# Mutating a nanobody against a HicA family toxin

The target was a bacterial HicA family toxin from a type II toxin-antitoxin system.

Target sequence: MTEKKIKLYKKLNESSTNAKFHEICNLAEEVGFEFRNQSGSHKIYKHPVYKKMMNFQPDKRDNSKAKKYQVSQLITFIDDNNLIKENK

Starting nanobody, numbered sequentially along the chain: QVQLQESGGGLVQPGGSLRLSCAASGFISSDDTMSWVRQAPGEGREWVSAIEWDDGTTYYADSVKGRFTIARDNVKNTLYLLMDSLKSDDTAVYYCARSLWDSSTGEYRIIWGQGTQVTVSS

Structure prediction before any mutation:
């Protein structure tokens, strides 16, 4: 469990432009976001502690990929709130 | 200023139980969410459980579902975490957190308690 989210975090942090759509969704779930709703191609998540809403949509050019800025938003949220401690 | 004070931590054997308490010194708004967040040595913060203060809707992380129970006492402004079937992986400092809307900044603000140590060891 801890190993899974650290692996996902490292992968997405190192290569946000190659992140898969399901990987950003999985990482969000691993750090406590709960799936709330789907609106068209958008998956909407909410974190019950931080009240943060995240909206994930597949990249239009390659539907298997996440959008870079959404990956960056999730990574920034994880870092700002110390949700993952890597490298030890 | 609202302050949060946790208590009830301690040393327990695997399979044991503990009840954590979090006393709030100020008023908790019906719009607030109260939660438990834990941090083990060398780990990031891990969300454990949350409760909506107004209607009592509860949320649990998968790692604690079926073993932990979050509860509130609106009269005493006290949050509880009843922990059963404790495992060594539950060893951590447990923090009480209050999530409230700050209209002056237009953002949610988190008020953290001091933490209480839970150690599960044979």
């Amino acid at each position: 469990m801890t190993e899974k989210k650290i692996k996902l975090y490292k992968k997405l942090n190192e290569s946000s432009t190659n992140a898969k759509f399901h990987e950003i969704c999985n990482l969000a779930e691993e750090v406590g976001f709960e799936f709330r709703n789907q609106s068209g191609s958008h998956k909407i998540y909410k974190h019950p502690v931080y009240k943060k809403m995240m909206n994930f949509q597949p990249d239009k050019r390659d539907n298997s990929k996440a959008k870079k800025y959404q990956v960056s938003q999730l990574i920034t949220f994880i870092d700002d709130n110390n949700l993952i401690k890597e490298n030890k | 200023q609202v302050q949060l004070q946790e208590s009830g931590g301690g040393l327990v054997q695997p399979g044991g139980s503990l009840r954590l308490s979090c006393a709030a010194s100020g008023f908790i708004s019906s719009d607030d969410t109260m939660s438990w967040v834990r941090q083990a040595p060398g780990e990031g913060r891990e969300w454990v459980s949350a409760i909506e203060w107004d209607d009592g809707t509860t949320y649990y992380a998968d790692s604690v579902k079926g073993r932990f129970t979050i509860a509130r006492d609106n009269v005493k402004n006290t949050l509880y975490l009843l922990m059963d079937s404790l495992k060594s992986d539950d060893t951590a400092v447990y923090y009480c957190a209050r999530s409230l809307w700050d209209s002056s900044t237009g953002e949610y603000r988190i008020i953290w308690g001091q933490g209480t140590q839970v150690t599960v060891s044979s």

The structures and binding changes all came from a computational model assessing predicted interfaces, not from measurements.

## Design 1: T33V, S99T, T105I, E107D

With T33V, S99T, T105I and E107D, the predicted interaction was weakened. In the starting binder, T33 in CDR1 hydrogen-bonded to target K51, S99 in CDR3 hydrogen-bonded to the backbone of target V49, and both packed against K51. Binder T105 and E107, in CDR3, had no stable target contacts.

The variant could not be placed reliably on the target. Valine has roughly threonine's shape but no hydroxyl, so losing the hydrogen bond at 33 was a plausible cause, though no mutation was isolated. The starting sequence remained the parent, meaning the best design so far and the base for further mutations.

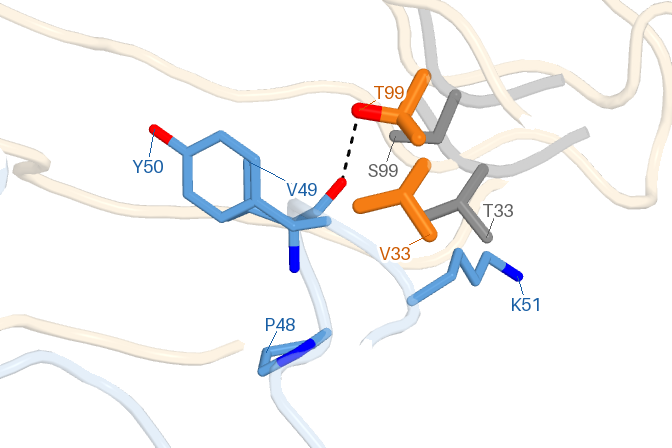
Binder S99T and T33V near target P48, V49, Y50 and K51, with old side chains in gray, new ones in orange and target residues in blue. These views use one predicted model apiece and draw its polar contacts as dashes; only those that persist from model to model count as bonds in the text.

## Design 2: S99T, L100K

For S99T with L100K, the model predicted improved binding. Like the serine before it, binder T99 hydrogen-bonded to the target V49 backbone and rested against K51. Its CDR3 neighbor at 100 made no lasting contact as either leucine or lysine.

Threonine keeps the hydroxyl and adds a methyl branch, which may have steadied the loop, while lysine may have suited an exposed position better. The unchanged contacts could not tell these ideas apart. Both mutations were carried forward.

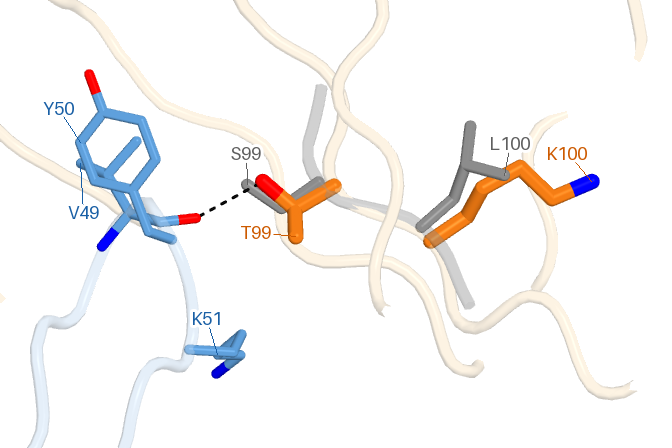
Binder S99T and L100K beside target V49, Y50 and K51.

## Design 3: D31R, D54G, T58I, S103Y

Together, D31R, D54G, T58I and S103Y were predicted to make the nanobody bind better. In CDR1, D31 had no stable contact, whereas R31 grazed target K51. Binder positions 54 and 58 in CDR2 and 103 in CDR3 lacked consistent contacts before and after.

Elsewhere, binder framework residue W47 gained a hydrogen bond to the backbone of target G32, and binder T33 lost its packing on K51 but kept its hydrogen bond. The benefit may therefore have been indirect, through loop shape or overall charge. All four mutations entered the new parent.

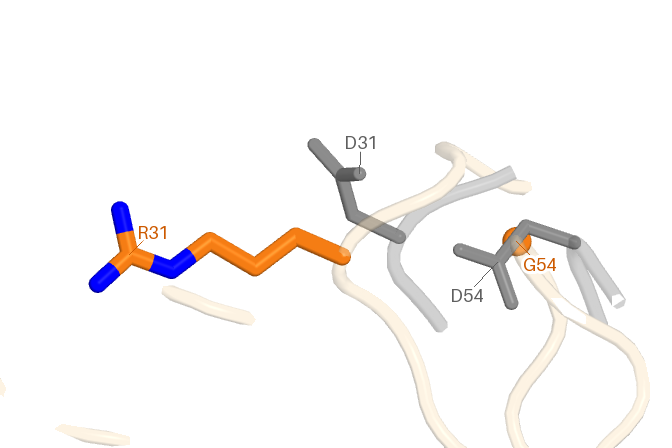
Binder D31R and D54G, with no target residue near enough to be drawn.

## Design 4: R31Y, S35F

Against the target, the R31Y/S35F variant was predicted to perform worse than the parent. Where binder R31 had only brushed target K51, Y31 hydrogen-bonded to it through its own backbone. Binder S35, also in CDR1, had packed against target V49, and the larger F35 reached Y50 too.

However, the pose shifted. Binder T33 traded its hydrogen bond to target K51 for one to the P48 backbone and packing on V49, while binder E46 gained a salt bridge to target K85. Binder V37 lost its packing on V49, and binder W47 lost its bond to G32. The phenyl ring may have pushed the partners into a poorer fit despite the new contacts. Neither mutation was kept.

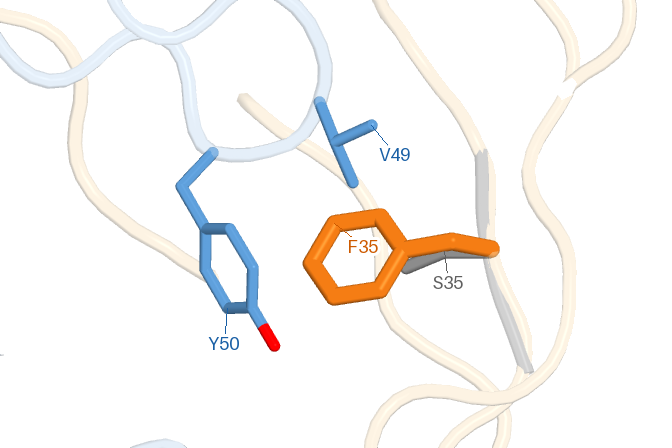
Binder S35F near target V49 and Y50, with the old binder superimposed on the new pose.

## Design 5: T33V, S35D

The predicted effect of T33V and S35D on binding was strongly negative. In the parent, T33 hydrogen-bonded to target K51 and S35 lay against target V49, but the variant had no dependable pose. Valine removed the bonding hydroxyl, and aspartate would have put a charge beside a hydrophobic side chain, where shedding water is costly. Either could have explained the drop, and the parent was retained.

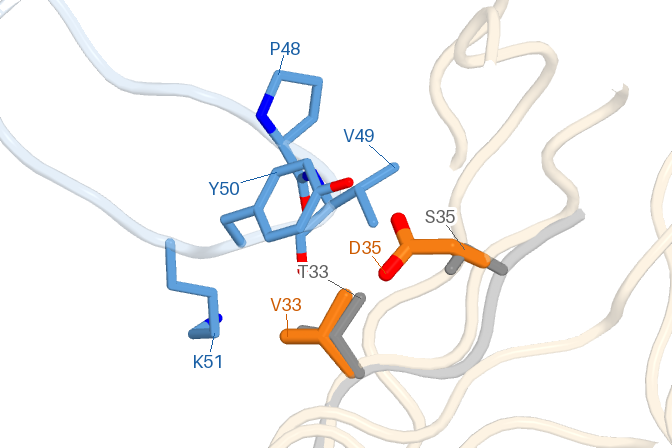
Binder T33V and S35D overlaid on the parent's pose, with target P48, V49, Y50 and K51.

## Design 6: E52N, T99Q

Due to E52N and T99Q, the modelled interaction was severely undermined. In this parent, E52 in CDR2 only grazed target K51, although it had formed a salt bridge there in the starting design. Binder T99 bonded to the target V49 backbone and packed against K51.

No convincing complex emerged. Glutamine can hydrogen-bond, but its amide sits farther out than threonine's hydroxyl and may have overshot that backbone. E52N also removed a negative charge near a lysine. Both were discarded.

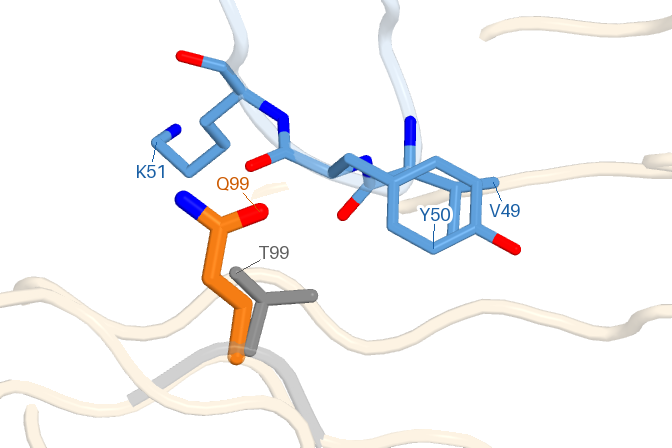
Binder T99Q placed on the parent's pose beside target V49, Y50 and K51.

## Design 7: E52Y, T99R

The model's output for E52Y with T99R was greatly impaired binding. The same parent contacts with target V49 and K51 were at stake, and again the variant's placement was uncertain. Arginine would have brought a long, positive side chain close to K51 just as tyrosine removed a nearby negative one, so crowding and repulsion were both reasonable suspects. The parent stayed.

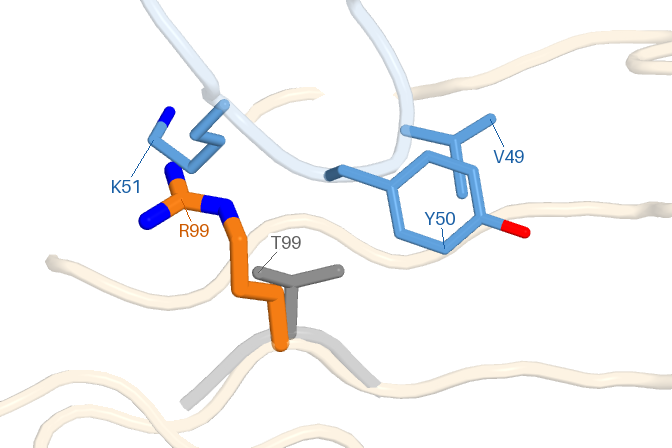
Binder T99R superimposed on the parent's pose, with target V49, Y50 and K51.

## Design 8: T33V, G54D, T99S, Y108D

The combination of T33V, G54D, T99S and Y108D was expected to make the nanobody bind far worse. G54D and T99S restored starting residues, the former at a position without stable contacts. The other mutations changed the chemistry around target K51, which had hydrogen-bonded to binder T33 and packed against Y108 in CDR3.

An aspartate near lysine can look attractive, but it cannot cover the lysine's hydrocarbon stem as an aromatic ring can. Without a trustworthy pose, that explanation remained tentative. Nothing was carried forward.

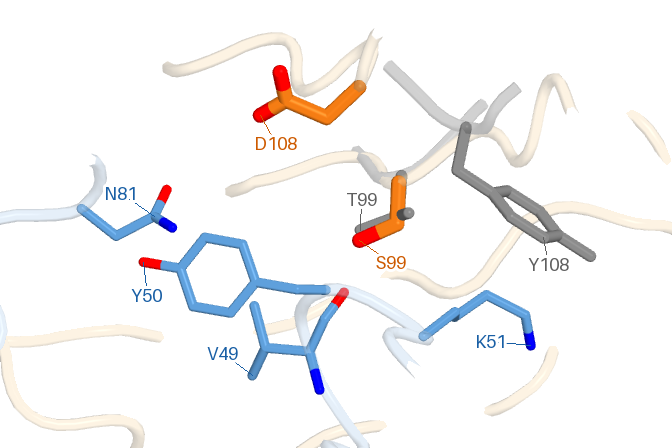
Binder Y108D and T99S on the parent's pose, with target V49, Y50, K51 and N81.

## Design 9: T99Y, I110L

In the prediction, the T99Y/I110L variant performed far worse than the parent. Binder T99 had bonded to the target V49 backbone, and I110 in CDR3 had packed against target Y50. The variant's contacts could not be assigned reliably. Tyrosine was probably too large to put its hydroxyl where threonine's had been, although leucine's different branching could also have mattered. The pair was dropped.

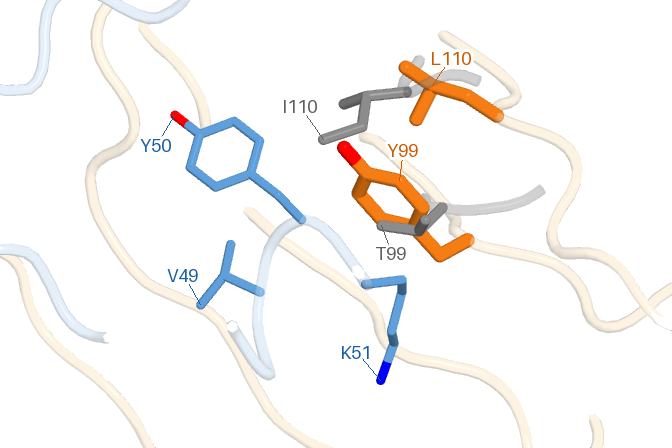
Binder T99Y and I110L with target V49, Y50 and K51.

## Design 10: Y108Q, I110M

The computed effect of Y108Q and I110M on binding was sharply negative. In the parent, Y108 leaned on target K51 and I110 on target Y50, whereas the variant had no well-defined binding mode. Replacing a ring and a branched side chain with flexible ones may have blurred the packing surface of CDR3. The parent was unchanged.

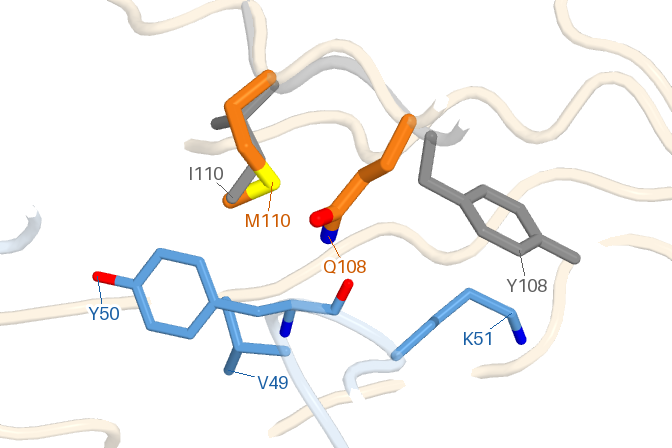
Binder Y108Q and I110M overlaid on the parent's pose near target V49, Y50 and K51.

## Design 11: T33V, T99S, E107D, Y108D

With T33V, T99S, E107D and Y108D, the predicted interaction was greatly weakened. Binder E107 had no persistent contact, but T33, T99 and Y108 had all touched target K51. As in design 8, changing those three together left no reliable pose. This suggested that the lysine's surroundings mattered, without showing which mutation cost most. None was kept.

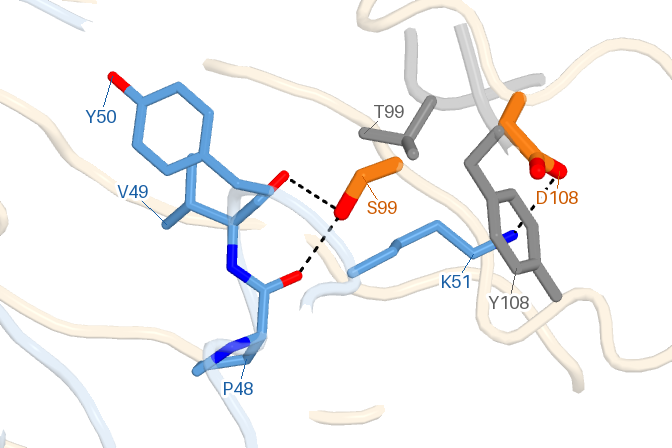
Binder T99S and Y108D beside target P48, V49, Y50 and K51.

## Design 12: T33Y, S35W, E52Y, Y108Q

For T33Y, S35W, E52Y and Y108Q, the model predicted much poorer binding. The parent's S35 had contacted target V49, while the other three residues had bonded to, grazed or packed against target K51. The variant could not be positioned with confidence. Large rings at the formerly small positions 33 and 35 may have left too little room for the target loop carrying V49. The parent stood.

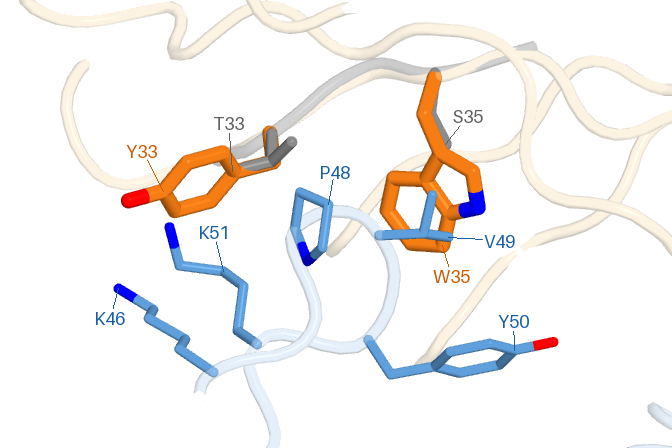
Binder T33Y and S35W placed on the parent's pose, with target K46, P48, V49, Y50 and K51.

## Design 13: T33Y, Y108E

T33Y and Y108E were predicted to make the nanobody bind much less well. They replaced a short hydrogen-bonding partner and an aromatic packing partner of target K51, and no credible pose resulted. Tyrosine at 33 probably held its hydroxyl too far out, and any attraction between glutamate and the lysine apparently did not compensate. Both mutations were left behind.

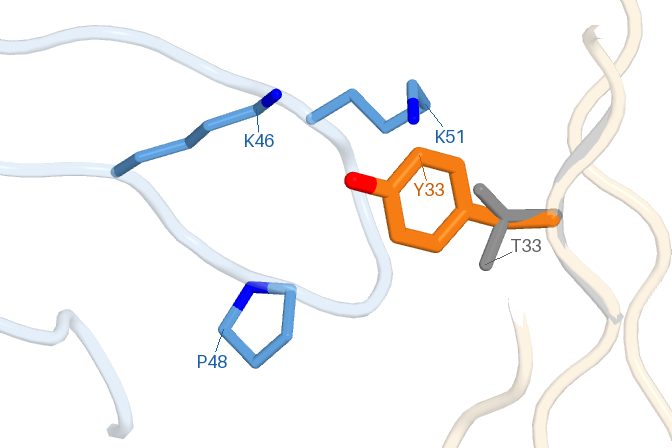
Binder T33Y on the parent's pose near target K46, P48 and K51.

## Design 14: S35Y, Y108D

Against the target, the S35Y/Y108D variant was computed to perform far worse than the parent. Binder S35 had packed against target V49 and binder Y108 against target K51, but the new arrangement was unresolved. Extra bulk at 35 and loss of the ring at 108 had each accompanied earlier declines, so either may have contributed. The parent carried on.

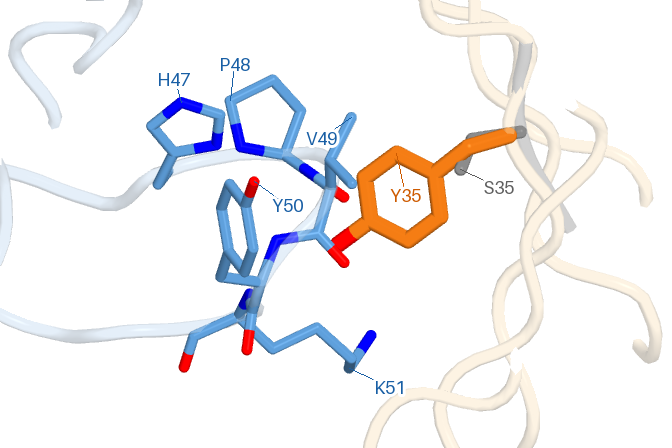
Binder S35Y superimposed on the parent's pose, with target H47, P48, V49, Y50 and K51.

## Design 15: T105I, R109K

The predicted effect of T105I and R109K on binding was about neutral. Neither CDR3 position engaged the target consistently before or after, which probably explained why a more hydrophobic residue at 105 and a charge-preserving swap at 109 were tolerated. The variant did not replace the parent.

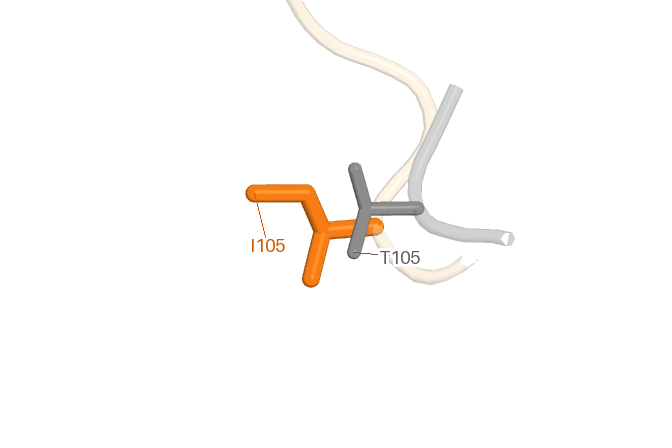
Binder T105I, with no target residue close enough to show.

## Design 16: E107D, I110P

Due to E107D and I110P, the modelled interaction was reinforced. Binder position 107 still had no stable contact, and P110 packed against target Y50 as isoleucine had. Elsewhere, binder T33 regained its packing on target K51 and binder A50 gained packing on target P48, while binder W47 lost its hydrogen bond to the target G32 backbone.

Proline stacks well against aromatic rings and restricts the backbone, so it may have seated CDR3 more favorably. A contribution from E107D could not be excluded, and both mutations were kept.

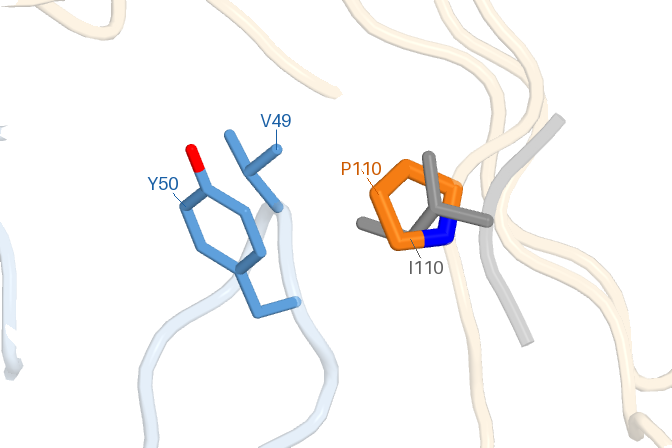
Binder I110P beside target V49 and Y50.

## The resulting nanobody

Design 16 was the best overall, carrying D31R, D54G, T58I, S99T, L100K, S103Y, E107D and I110P. Its predicted binding was far better than that of the starting nanobody, although confidence in the modelled interface was only moderate.

Final sequence: QVQLQESGGGLVQPGGSLRLSCAASGFISSRDTMSWVRQAPGEGREWVSAIEWGDGTIYYADSVKGRFTIARDNVKNTLYLLMDSLKSDDTAVYYCARTKWDYSTGDYRPIWGQGTQVTVSS

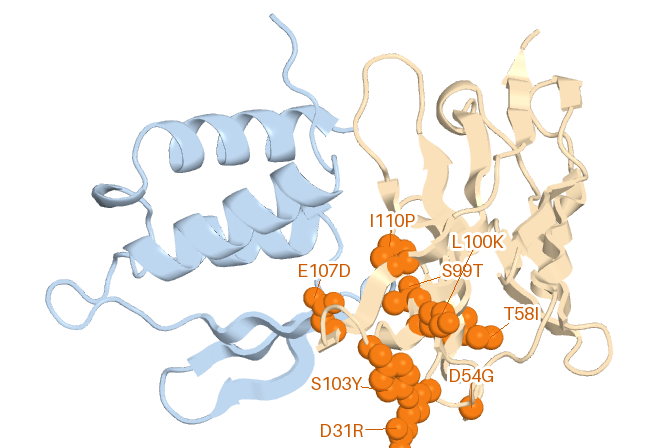
The whole final complex, with the target in pale blue, the binder in pale orange and side chains that differ from the start as orange spheres.

## What this target wants from a binder

The predictions favored a close fit around the target's P48, V49 and Y50 loop and the adjoining strand residue K51. Short hydroxyl side chains suited binder positions 33 and 99, with T33 hydrogen-bonding to K51 and T99 to the V49 backbone. The aromatic binder residue Y108 also packed against K51, and the backbone of binder R31 hydrogen-bonded to it.

Mostly nonpolar packing surrounded the loop. Binder W47, A50 and Y59 met target P48; the small S35, along with V37 and W47, met target V49; and T99, the compact P110 and W112 met target Y50. Binder E52 supplied a negative charge for a salt bridge to target K46, and binder R45 paired backbone to backbone with target N82. The framework positions, A50 and Y59 were never mutated, so their importance rested on modelled contacts alone.

The predictions disfavored designs with valine or tyrosine at binder position 33, bulk or negative charge at 35, long or large side chains at 99, loss of the acid at 52, or loss of the ring at 108. Leucine and methionine at 110 also appeared only in poorer designs. Because mutations always came in groups, these were trends across combinations. Overall, the predictions favored keeping 33, 35 and 99 small and polar, 108 aromatic and 110 compact and nonpolar, with more freedom at loop positions that did not touch the target.